# Side-chain substitutions in a minibinder against shikimate kinase

This site on shikimate kinase from a Bacillota bacterium poses a problem of mixed chemistry. Aliphatic and aromatic patches lie among acidic and basic side chains, on both helices and loops. A binder must cover the nonpolar surface while accommodating the charges beside it.

Target sequence: MIANLTLIGFMGTGKTSVGRVCAEQAGWSFIDCDAELERRLNRIIKDIFREHGEGYFRSAEAETLDQILKNSHQVISTGGGIVTYEPSRRMLLESKGKGNKIIWLKAAPEVIYERTACSQDRPLLNVADPLAEIRRLLMQRHMFYEQLADACIDTTALSIEQTADAVLRLIE

Starting 70-residue binder: MREELEKDLDELLRLIGYDREKAREKMEEIAKKYPKPGFKKALARLMIRGLDPYDGALAYYEAIEEYEKE

This is the structural model for those sequences.
């Protein structure tokens, strides 16, 4: 019996939008880890970084994840970088034995660029570097997504609704 | 100057999460307002990474650092 569904993946792959549709169709709660962290600390993440630094943020993120995973019947959308922090990665791995199904949403770097830049026609500010940055970050994170995932869905050619349908079929 | 830049970047981050077409317009406005070498690159990175609160926060402070280089 699946207790929770967790979506991991890079920005621009639709985790939050797909997660909301999945939760609605399953009759489950939708939980955004970043939003929950901000609510718990009464602070936006940018200000947490400024006031306390990255290490504090990662520890708080891990604690927030721990609290979320104590509940069930949730579709959980994670921050794209959560997988880079070993304690959070370990919690996610361990949660799989407790009915947490982890689905990796991915897309081609070019599609992520198109979705995030809101245009195919020209580079942002006539520089080419943003696509290279996406490729670099994906390279850094790829192994962790692959290690954690029970299954992967390439969203490159899928709508939000099509992706949600695919996710729900994988956990049935 | 730093405060004005922060206000502009805060608005950009808000728009990235709300309306990416308006975010692109704001990004272009910021690039004209702060014409420093290297800043365009940092700003374009922020436009991409700003969809994720963590990556966006990193890119935000990298952009400020790049602008403050002399």

All structures and binding outcomes here are computed predictions, not measurements. Each step modifies the best design so far, called the reference, and is compared with it. Residues belong to the binder unless identified as the target's.

## Step 1: D10→K and Y54→H

D10, in helix 1, forms a salt bridge with target K46. Y54, in helix 4, lies against target F49, E54, F57 and R58 and hydrogen-bonds to that glutamate. With both substitutions, modelled binding drops, and the starting design remains the reference. No reliable binding geometry emerges. Lysine may repel target K46, and histidine may cover the aromatic patch less fully, but the effects are not separated.

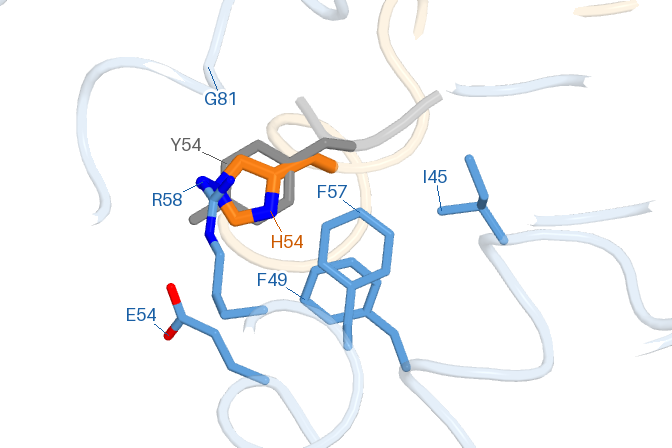
Y54→H near target F49, E54, F57 and R58, with the old side chain gray, the new one orange and target residues blue. In every panel, a dashed line is a polar contact in that particular model; the description keeps to bonds found in a majority of the models.

## Step 2: E28→V and K41→R

E28, in helix 2, grazes target L125, while K41, in helix 3, rests on target D129. Calculation suggests poorer binding, so neither substitution is kept. The binder cannot be placed with confidence, and the modest original contacts do not explain why.

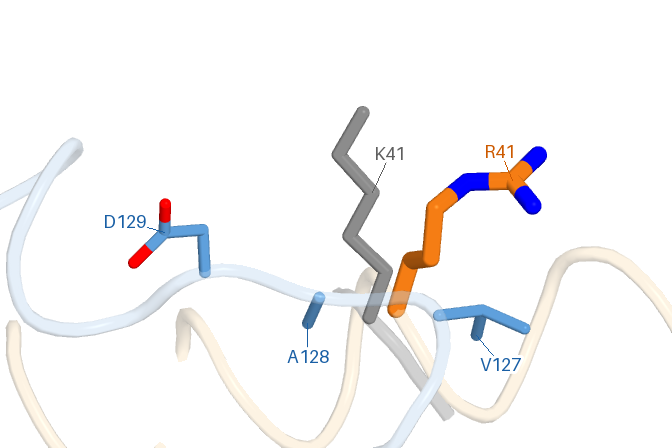
K41→R near target V127, A128 and D129.

## Step 3: R20→T and L51→H

R20, in helix 2, contacts target T116 and C118 and hydrogen-bonds to the backbone of target R115. L51, in helix 3, touches target T116. With this pair, affinity is expected to increase, and the variant becomes the reference. T20 retains only target C118, whereas H51 reaches target M11 and adds a backbone hydrogen bond to its contact with target T116. Histidine's combination of packing and polarity may suit this spot, though either substitution could supply the gain.

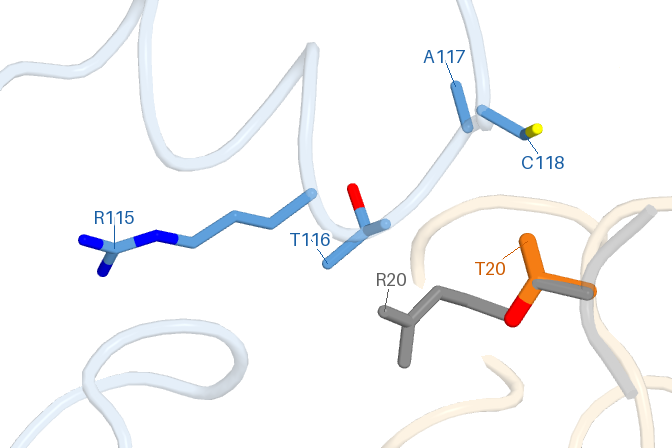
R20→T near target R115, T116, A117 and C118.

## Step 4: Y61→E

Y61, in helix 4, lies against target K46, F49 and R50. Carrying glutamate, the binder is predicted to bind better, and it becomes the reference. E61 still touches target F49 and forms a salt bridge with target R50, as E6 now does too. Charge pairing probably outweighs the approach of R2 to that arginine and the loss of Y54's hydrogen bond.

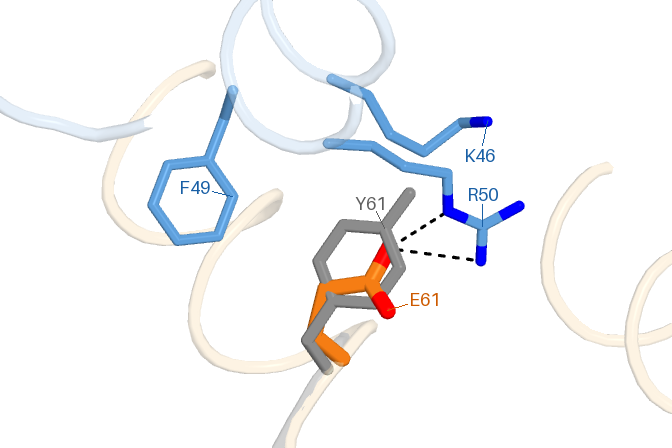
Y61→E near target K46, F49 and R50.

## Step 5: E21→L

E21, in helix 2, rests on target C118. Predicted affinity is about the same with leucine, and the reference stands. L21 makes the same contact, which apparently does not depend on charge.

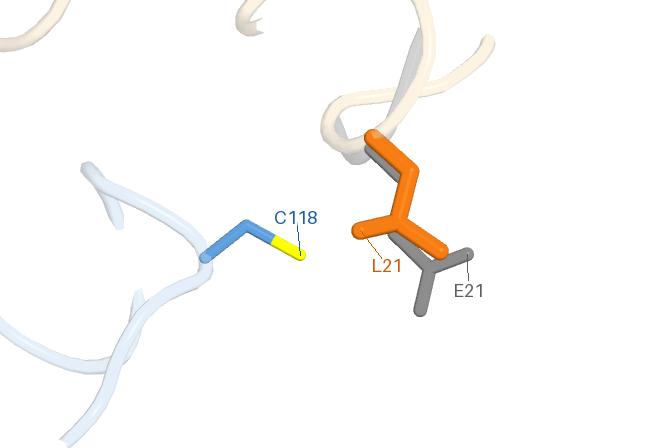
E21→L beside target C118.

## Step 6: A44→W and I48→Q

Both positions lie in helix 3. A44 meets target L124 and P130, and I48 nestles among target Y113, T116, A117, L124 and I134. The computed verdict is a severely impaired binder, which is discarded. No dependable pose is found. Tryptophan may be too large for the alanine's space, and glutamine may leave an amide poorly satisfied in largely nonpolar surroundings.

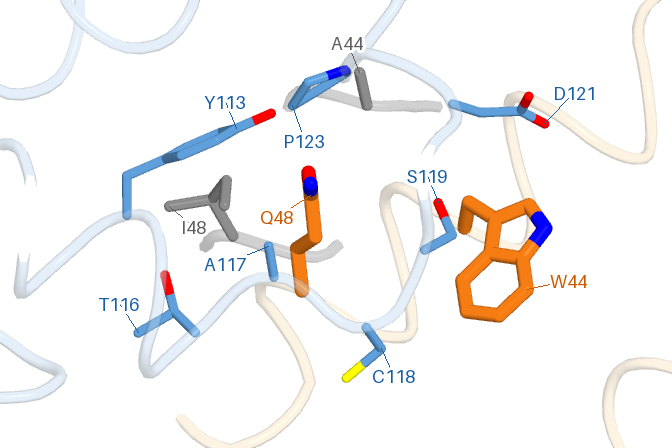
I48→Q and A44→W near target Y113, T116, A117 and P123.

## Step 7: I48→A and R49→K

I48 occupies that same cluster, while R49, next along helix 3, contacts target L137 and forms a salt bridge with target E133. Modelled binding falls steeply, and the reference is unchanged. Again the complex has no reliable geometry. Since lysine conserves the charge, a cavity left by alanine is the likelier cause, although neither substitution is tested alone.

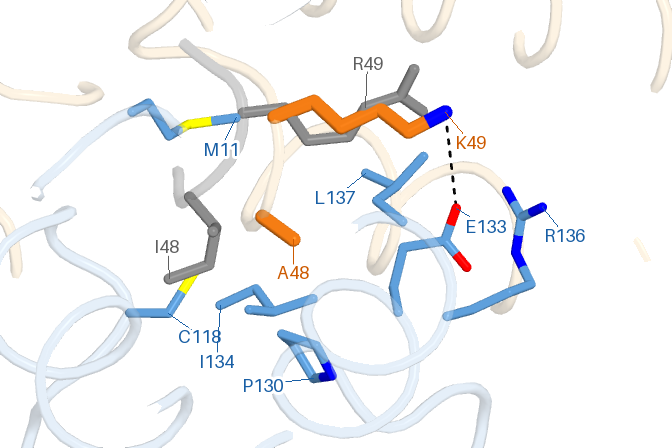
I48→A and R49→K near target P130, E133, I134 and L137.

## Step 8: E21→Q and D52→L

E21 touches target C118. D52, in the loop before helix 4, contacts target M11 and hydrogen-bonds to the backbone of target G80, despite lying near the like-charged target D34. Calculation points to much poorer binding, and the pair is dropped. Q21 preserves its contact, but L52 keeps only target M11. Because position 21 tolerates leucine, suspicion falls on the lost hydrogen bond, which may be worth more than relief from charge repulsion.

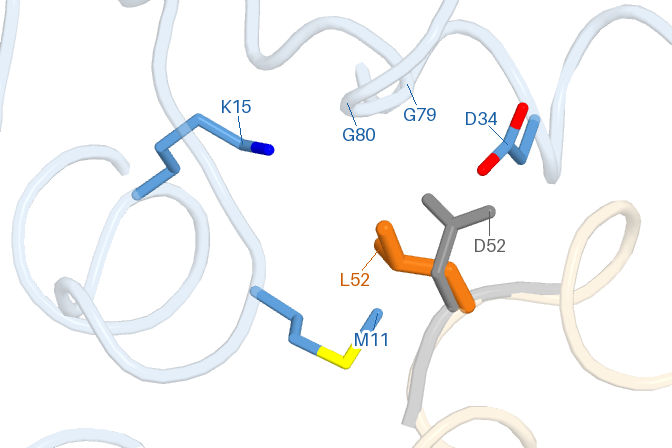
D52→L near target M11, D34, G79 and G80.

## Step 9: L58→M

L58, in helix 4, leans on target F49. With methionine, affinity will probably stay about level, so leucine is retained. M58 meets the same ring, suggesting that either nonpolar side chain covers it adequately.

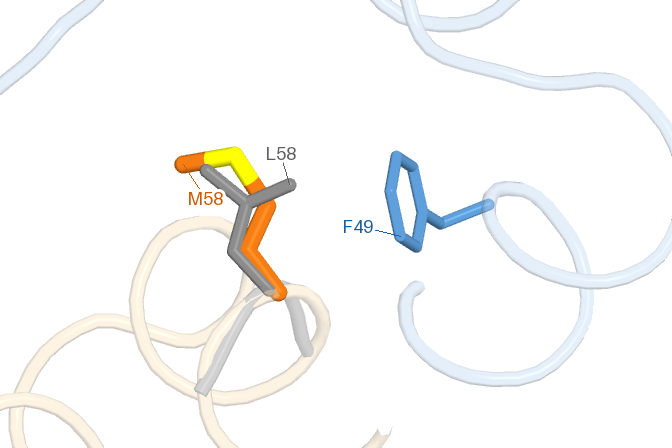
L58→M beside target F49.

## Step 10: A44→L and E61→Q

A44 sits against target L124 and P130, and E61 touches target F49 and pairs with target R50. Relative to the reference, this variant is greatly impaired in predicted binding and is set aside. L44 contacts target L125 and P130, while Q61 finds no stable partner. E6 also loses its salt bridge, and R24 its hydrogen bond to target A117. Both crowding at position 44 and neutralization at position 61 could contribute.

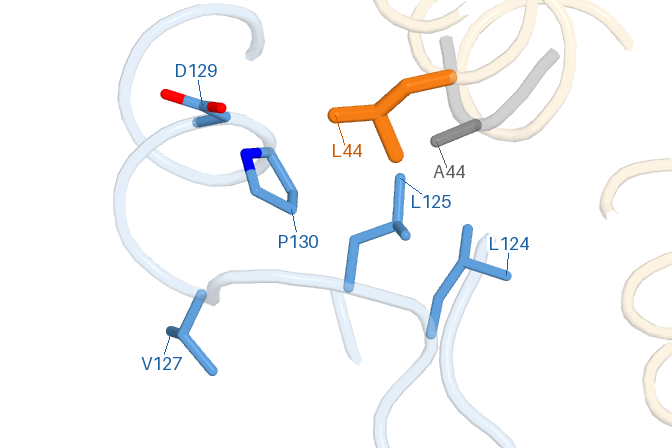
A44→L near target L124, L125 and P130.

## Step 11: R45→I and P53→K

R45, in helix 3, forms a salt bridge with target D129 and touches target E133. P53, at the start of helix 4, contacts target D34 and I45. Predicted affinity improves, and both substitutions enter the reference. The binder's I45 lies against target D129 and E133 without a salt bridge. K53 keeps proline's contacts and adds a salt bridge to target E38. Lysine plausibly suits this acidic patch, but its contribution is not isolated.

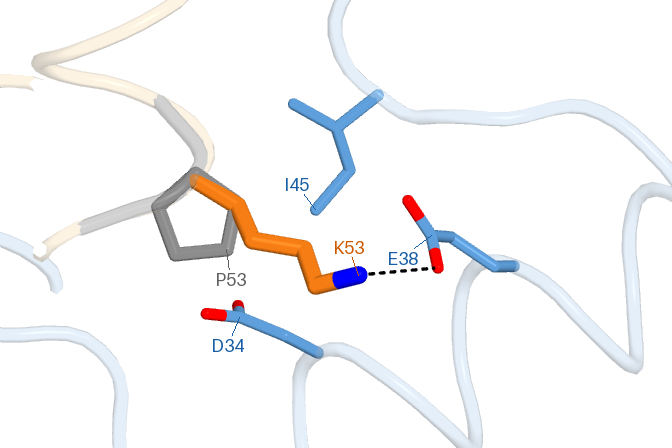
P53→K near target D34, E38 and I45.

## Step 12: R24→N and L58→M

R24, in helix 2, hydrogen-bonds to the backbone of target A117 and R122 and lies on target L124. L58 contacts target F49. The model indicates a weaker binder, so the reference holds. N24 touches target C118 and R122 without those hydrogen bonds, while M58 keeps its partner. The earlier tolerance of L58→M suggests that position 24 is responsible.

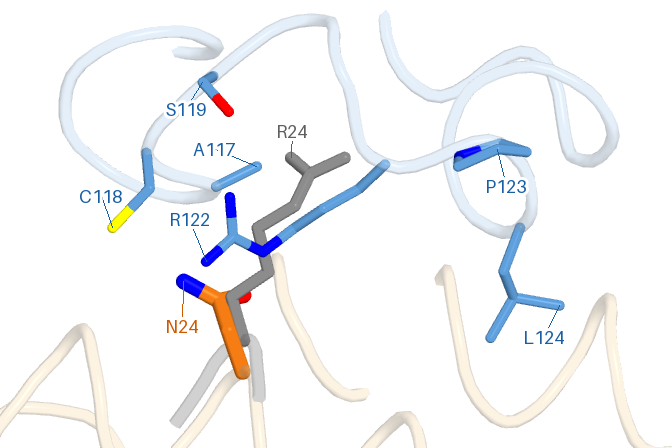
R24→N near target A117, C118, R122 and L124.

## Step 13: R24→N

Here the only residue replaced is R24, with its backbone hydrogen bonds and contact with target L124. Modelled binding declines, and arginine stays. N24 touches only target R122, while T20 and E21 lose target C118 and A31 loses target L125. Arginine's reach and hydrogen-bond donors appear to secure helix 2, despite the nearby positive charge of target R122.

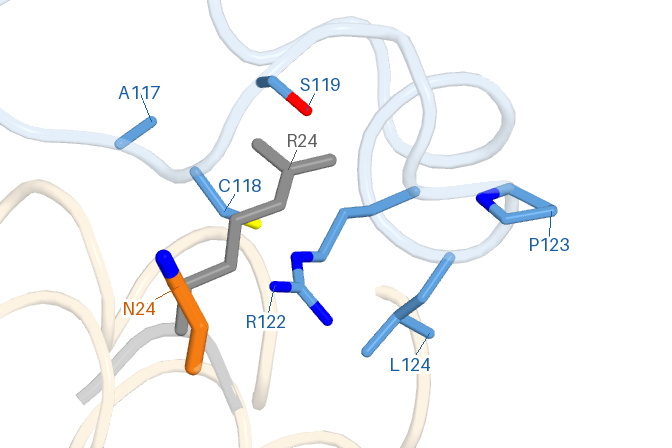
R24→N near target A117, R122, P123 and L124.

## Step 14: M27→L

M27, in helix 2, covers target L124 and L125. Calculation suggests essentially unchanged binding, and the substitution is not adopted. L27 preserves both contacts, consistent with a general preference for nonpolar packing. Elsewhere, R24 gains a backbone hydrogen bond to target P123 and K53 loses its salt bridge, so that bridge may not be essential.

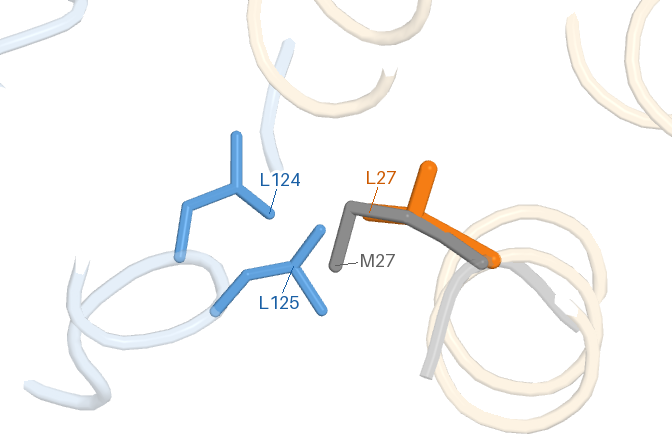
M27→L beside target L124 and L125.

## Step 15: R24→N and K40→A

R24 holds the target backbone at A117 and R122. K40, in helix 3, both packs against target L125 and hydrogen-bonds to its backbone. With these replaced, affinity is expected to decrease, and the reference persists. N24 touches only target R122, and A40 just brushes target L124. R24→N is unfavorable by itself, so any added cost of alanine is uncertain.

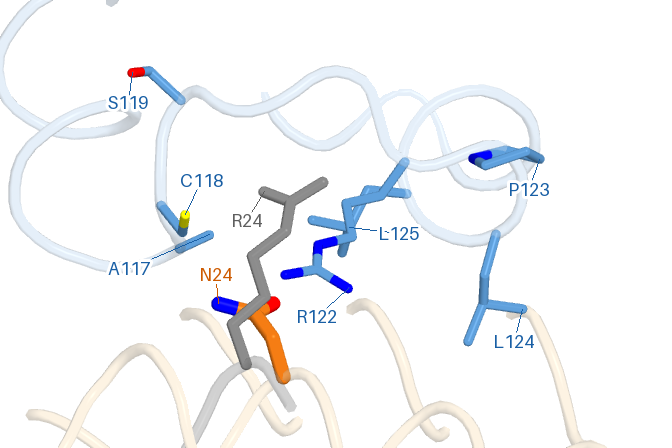
R24→N near target A117, R122, L124 and L125.

## Step 16: R24→N and M47→I

R24 makes the same backbone contacts, and M47, in helix 3, lies against target A117 and L124. The doubly substituted binder is impaired in predicted binding and is not kept. N24 only skims target A117 and C118, and I47 scarcely reaches target T116. Loss of the arginine could again account for the decline.

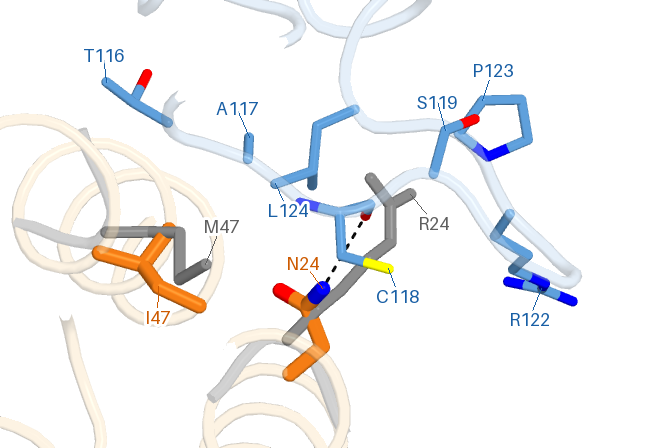
R24→N and M47→I near target T116, A117, C118 and L124.

## Step 17: M47→I and R49→Y

M47 contacts target A117 and L124. R49 touches target L137 and pairs with target E133, but lies close to the positive target R136 and R141. Computed affinity is roughly retained, leaving the reference in place. I47 keeps target L124, while Y49 meets target M11 and L137 and hydrogen-bonds to the backbone of target E133. These contacts, with less repulsion, may compensate for the missing salt bridge.

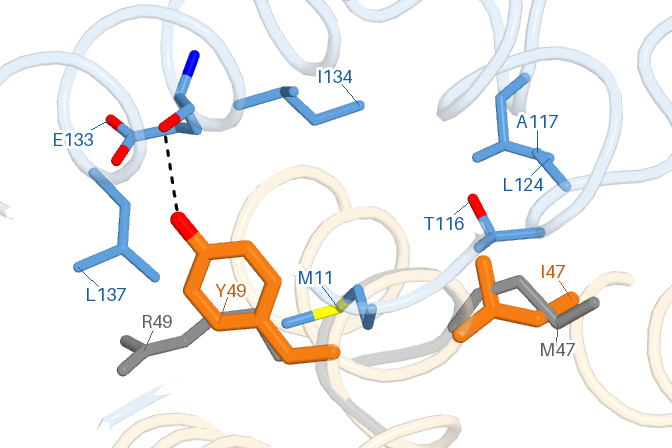
R49→Y and M47→I near target M11, L124, E133 and L137.

## The resulting design

The best design is that of step 11, carrying R20→T, R45→I, L51→H, P53→K and Y61→E. It is predicted to bind far better than the starting design, with a confidently modelled interface.

Final binder: MREELEKDLDELLRLIGYDTEKAREKMEEIAKKYPKPGFKKALAILMIRGHDKYDGALAYEEAIEEYEKE

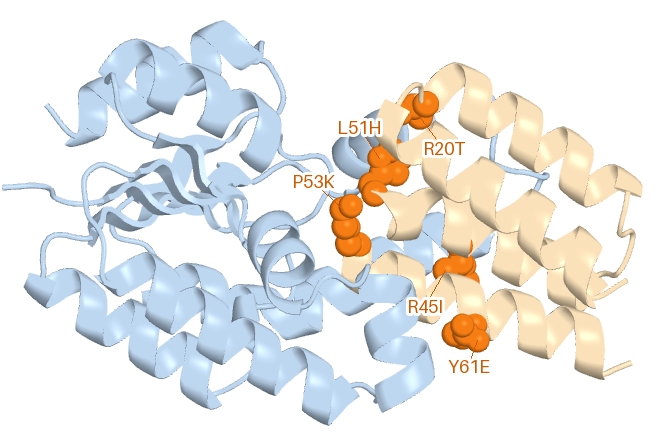
The final complex, with the target pale blue, the binder pale orange and side chains that differ from the start as orange spheres.

## What the predictions favor

The clearest preferences come from single substitutions: glutamate at position 61, facing target R50, and arginine at position 24, reaching the target backbone at A117 and R122. Nonpolar alternatives are tolerated at position 27, on target L124 and L125, and at position 58, on target F49. Position 21 needs no charge.

Paired substitutions give less certain guidance. They favor a small residue at position 44, beside target P130, and a substantial aliphatic one at position 48, among target Y113, L124 and I134. They also support D52 and H51 as backbone hydrogen-bond partners, Y54 on the target's aromatic patch, D10 opposite target K46 and K53 near target E38. T20 and the binder's I45 accompany predicted gains, and position 49 accepts tyrosine alongside I47.

The predictions argue against shortening R24 to asparagine and, more tentatively, against enlarging A44, making I48 small or polar, neutralizing E61 or making D52 hydrophobic. Nearby like charge alone appears to be a poor reason to remove a side chain that hydrogen-bonds to this target's backbone.